Researcher: The target is a DUF4143 domain-containing protein from Actinomycetaceae.

Target sequence: MSATTPIAPETVVEYLNTLQRLFLLEYQDAWAPHIRSRYAVRTSPKIHFVDPALAAAALGVGVDRLLNDLETAGQWFESWIVQHLRVFAEPLRGRVLHYRDKSGREADAVVVLPDGSWGAVEVKLGQRQVQAGKDSLLKFADTINIDKTGAPAFLAVVTANGPTMRMGDGVITFPISSLAP

Starting binder: QKSMEIFYFLLYALFGKNSPAAREISDEILEAQDNPEITELYEKLKTASDEEFNEIFNKIVEIEEQ

Modeller: All structures and binding outcomes here are predictions from modelled complexes, not measurements.

Researcher: What happens with I to N at binder position 6 and E to N at position 65?

Modeller: The pair is expected to enhance affinity, and this variant becomes the incumbent. N6, in helix 1, gains a faint contact with target S178. N65, in helix 4, grazes S178 as the glutamate did, and now L179 too. Such light contacts don't explain the gain.

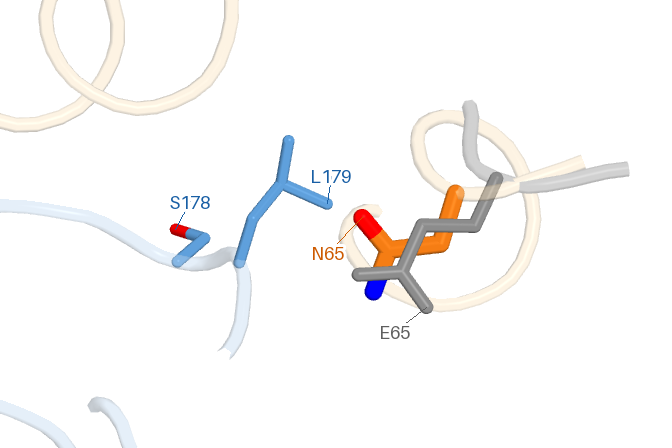
E to N at position 65 near target S178 and L179, with the old side chain gray, the new one orange and target residues blue. Dashes in these pictures mark polar contacts in a single prediction; a bond that most other predictions lack is treated as absent in the text.

Researcher: Building on that, what about Y to F at position 12 and E to L at position 64?

Modeller: The variant is expected to be a much weaker binder. Y12, in helix 1, hydrogen-bonds to the backbone of target F88. Phenylalanine keeps the nonpolar contacts and adds target P91, but lacks the hydroxyl for that bond. Binder N54 also loses its bond to the target's R166 backbone. Position 64 stays off the interface, so the lost bonds are the likelier cause.

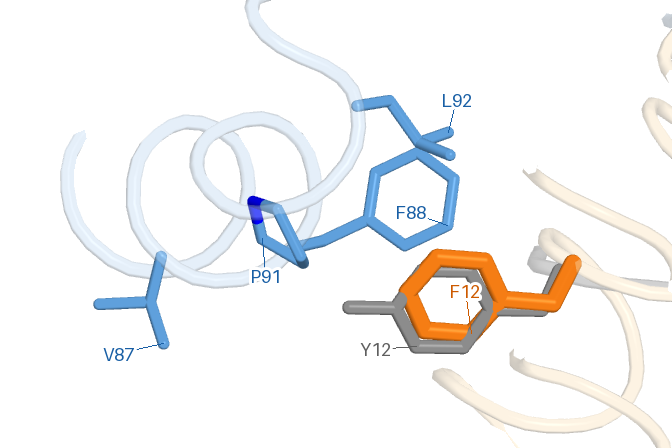
Y to F at position 12, with target F88, P91 and L92.

Researcher: And S to L at position 26 with N to D at position 54?

Modeller: That is predicted to be very harmful. Position 26 makes no lasting contact either way. In helix 4, D54 forms a salt bridge with target R166, but the backbone bond disappears and the binder repositions. Aspartate lacks asparagine's hydrogen-donating amide, which may matter more than the charge pairing.

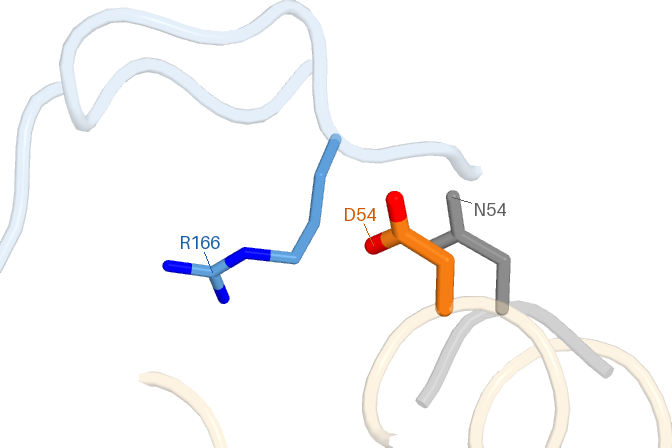
N to D at position 54, with target R166.

Researcher: How about A to I at position 22 and N to P at position 65?

Modeller: They are expected to reduce affinity sharply, and no reliable complex emerges. A22, in helix 2, rests against target L92, where isoleucine may be too bulky. Proline could also disturb the end of helix 4.

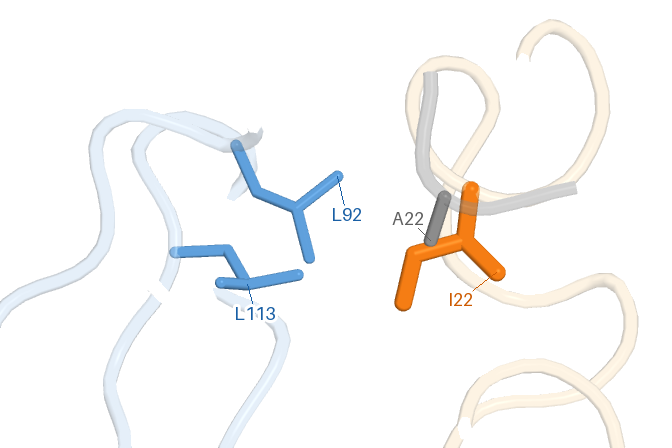
A to I at position 22, with target L92 and L113.

Researcher: Take F to P at position 15 and N to I at position 58.

Modeller: A far weaker binder is expected. F15, in helix 1, fills a largely hydrophobic pocket that includes target F88, V111, L113, W118 and F154. Proline only skims target A153 and R166, and the binder moves. I58 loses a faint contact with target T164, but the vacated pocket probably costs more.

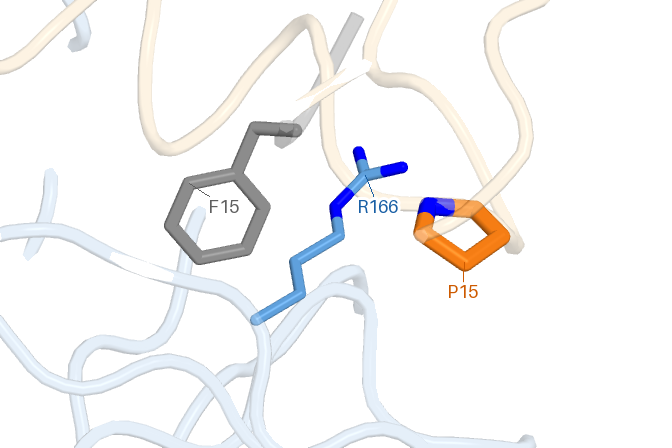
F to P at position 15, with target R166.

Researcher: What about L to V at position 14 and F to Y at position 15?

Modeller: Together they are predicted to be severely harmful, leaving the binding arrangement uncertain. Tyrosine may force a hydroxyl into the greasy pocket. Valine, shorter and less suited to helices, may give up L14's contact with target F154.

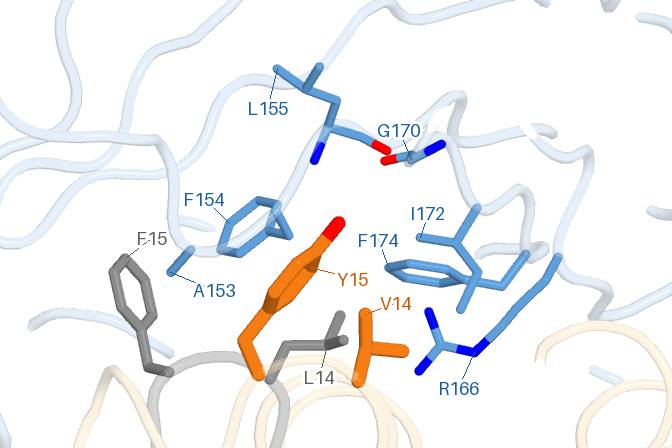
F to Y at position 15 and L to V at position 14, with target A153, F154 and F174.

Researcher: And F to L at position 15 with D to I at position 50?

Modeller: This variant is expected to bind much more weakly, again without a trustworthy complex. Leucine is hydrophobic but may underfill the pocket. Isoleucine removes a negative charge beside target R166, so either edit could be responsible.

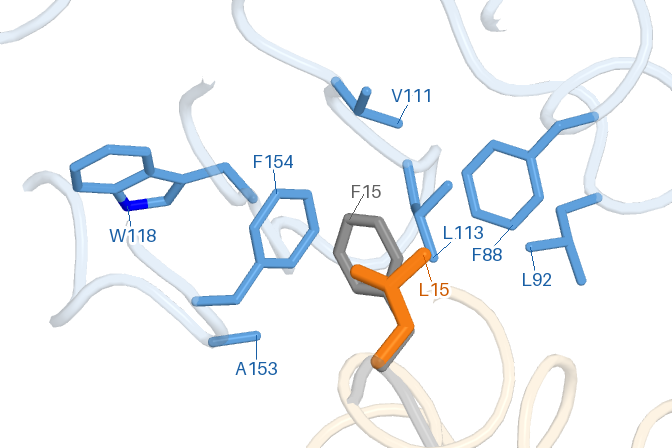
F to L at position 15, with target F88, L113, W118 and F154.

Researcher: Consider L to I at position 11, L to M at position 14 and D to L at position 50.

Modeller: The trio is expected to reduce affinity greatly, and the binder cannot be placed with confidence. In the incumbent, L11 lies against target F88, F154 and F174, and L14 against F154. Reshaping both may spoil that fit, while position 50 again loses its charge.

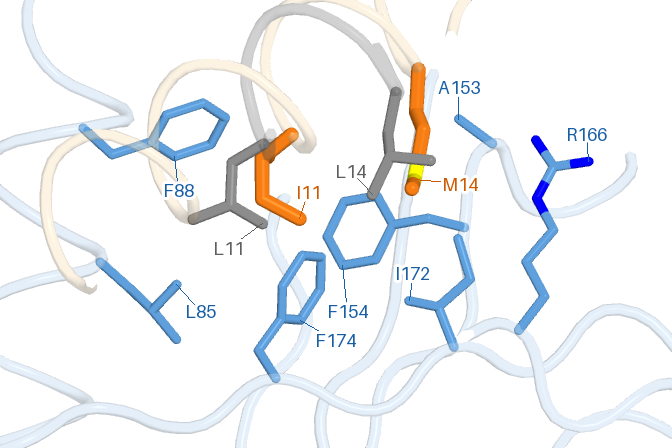
L to M at position 14 and L to I at position 11, with target F88, F154 and F174.

Researcher: What comes of M to Q at position 4, F to V at position 7 and A to V at position 21?

Modeller: The variant is expected to be a stronger binder and becomes the incumbent. In helix 1, Q4 trades methionine's contacts with target H84 and I176 for S178 and L179, hydrogen-bonding to the L179 backbone. V7 keeps target F174 and swaps V158 and I176 for S178. V21, in helix 2, meets target L92 more fully. Binder S3 gains a bond to S178, while Y8 loses one to H84. The new polar anchoring plausibly helps, but no edit is isolated.

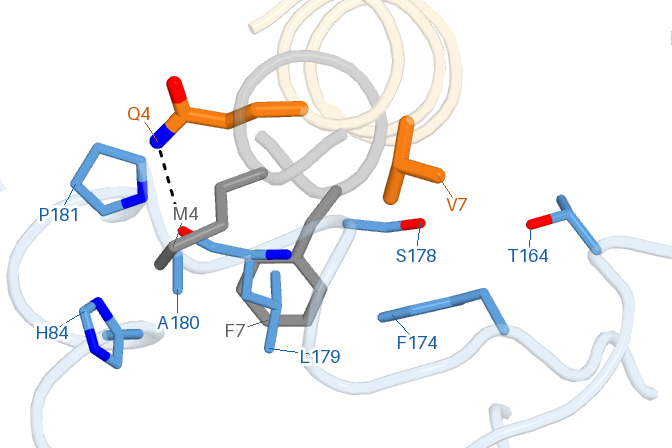
F to V at position 7 and M to Q at position 4, with target H84, F174, S178 and L179.

Researcher: From there, what about Y to F at position 8, L to F at position 11 and F to A at position 57?

Modeller: These are predicted to be highly harmful. F8 loses target L179 and F11 loses target F174, while A57 still reaches target T164. The hydrogen bonds from binder S3 and Q4 both vanish, suggesting that the start of helix 1 sits less well.

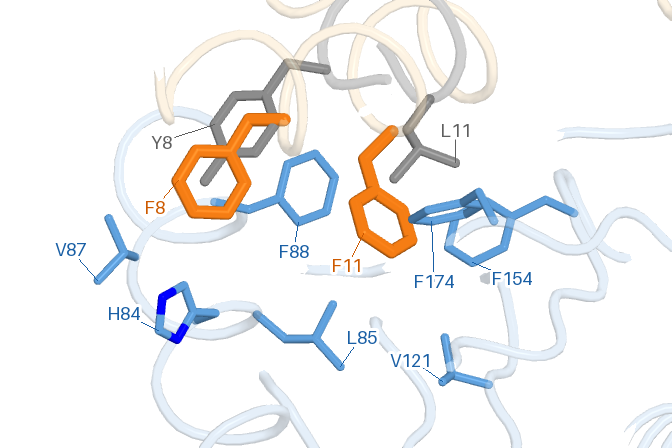
L to F at position 11 and Y to F at position 8, with target F88, F154 and F174.

Researcher: And Q to R at position 4 with A to P at position 22?

Modeller: A steep drop in affinity is expected, with no dependable complex. Arginine may not reproduce glutamine's bond to target L179, and proline may distort helix 2 beside target L92.

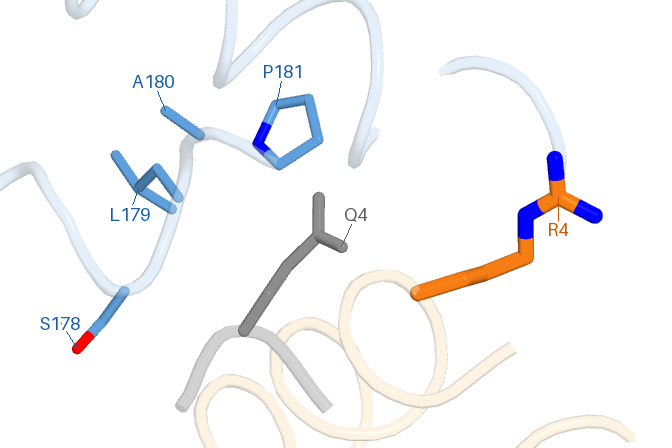
Q to R at position 4, with target S178, L179 and P181.

Researcher: Suppose Q to R at position 4 comes with F to Y at position 53.

Modeller: That too is expected to be a much weaker binder. R4 merely brushes the target around H84 and L179, without the backbone bond. In helix 4, Y53 keeps target R166 but loses M165. Both losses may contribute.

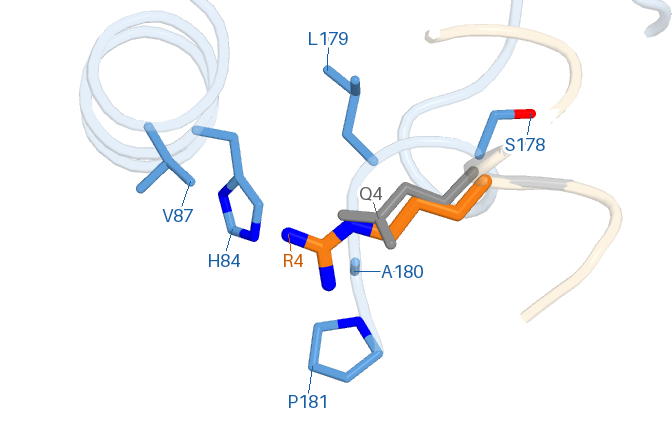
Q to R at position 4, with target H84, V87, S178 and L179.

Researcher: How do V to M at position 7 and S to N at position 19 fare?

Modeller: They are predicted to be helpful, and both pass into the new incumbent. M7 touches target F174 and S178, as valine did. In the loop after helix 1, S19 only grazed target L113 and D115, whereas N19 settles against L113 and hydrogen-bonds to D115. The amide's longer reach is a plausible explanation, though the edits come together.

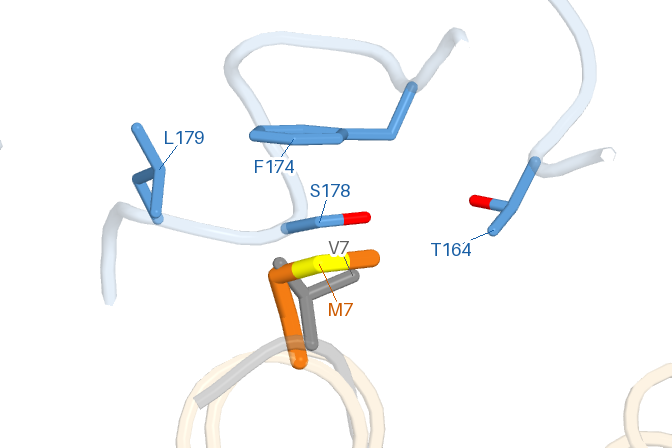
V to M at position 7, with target F174 and S178.

Researcher: What about Q to D at position 1 and N to D at position 54?

Modeller: They are expected to reduce affinity substantially. D1 leaves target P181 and hydrogen-bonds to S177, while D54 loses target M165 and the R166 backbone bond. The binder shifts, and its S3 and Q4 lose their bonds as well.

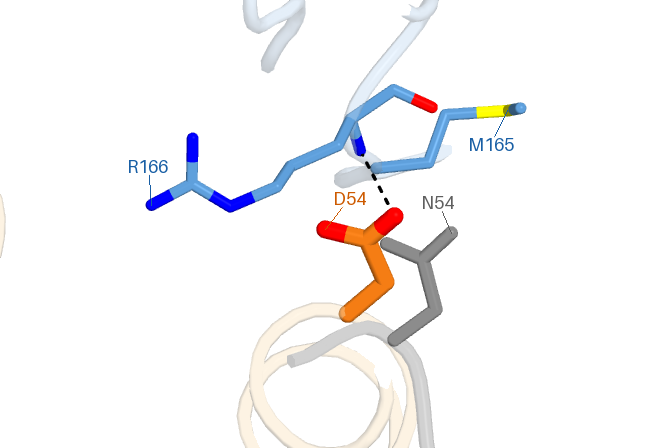
N to D at position 54, with target M165 and R166.

Researcher: And Q to I at position 4 with N to D at position 54?

Modeller: The combination is predicted to be very harmful. I4 finds target W80, H84 and I176, but its side chain cannot bond to L179. D54 again loses the R166 backbone bond. The new packing apparently cannot replace those polar anchors.

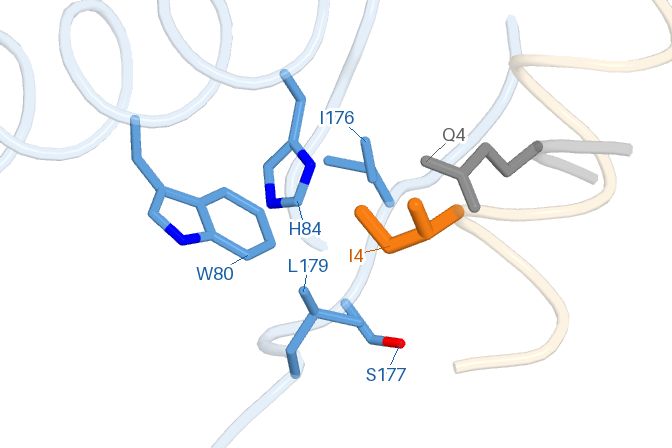
Q to I at position 4, with target W80, H84, I176 and L179.

Researcher: What of L to E at position 11 and A to T at position 22?

Modeller: The variant is expected to be a far weaker binder, with no credible placement. Glutamate would bury a charge against target F88 and F154, and branched threonine may crowd target L92.

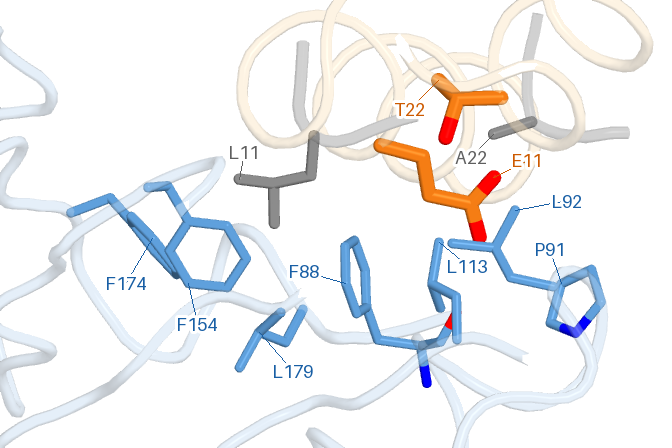
L to E at position 11 and A to T at position 22, with target F88, L92 and F154.

Researcher: Which design is best overall?

Modeller: The incumbent, carrying Q4, N6, M7, N19, V21 and N65. It is expected to be a much stronger binder than the start, with a confidently modelled interface.

Final binder: QKSQENMYFLLYALFGKNNPVAREISDEILEAQDNPEITELYEKLKTASDEEFNEIFNKIVEIENQ

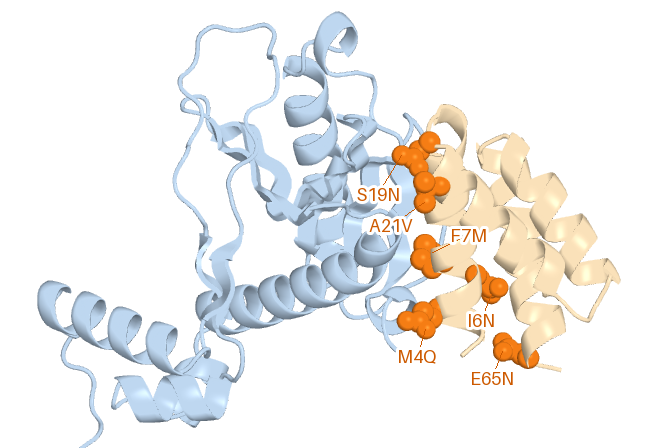
The final complex, with the target pale blue, the binder pale orange and side chains that differ from the start as orange spheres.

Researcher: So what does this target want from a binder?

Modeller: The predictions favor a hydrophobic center on helix 1, with binder F15 filling the pocket, L11 against target F88 and F154, and M7 on target F174. Small nonpolar V21 and A22 suit target L92, and binder F53 and F57 cover target T164 to R166.

Around that center they favor neutral hydrogen-bonding side chains: binder Q4, Y12 and N54 to the target backbone at L179, F88 and R166, and binder S3 and N19 to target S178 and D115. Acidic binder D50 complements R166.

They disfavor replacing L11, F15 or A22, removing Y12's hydroxyl or D50's charge, arginine or isoleucine at position 4, and aspartate at position 54. Since every variant combines edits, each of these preferences remains an inference.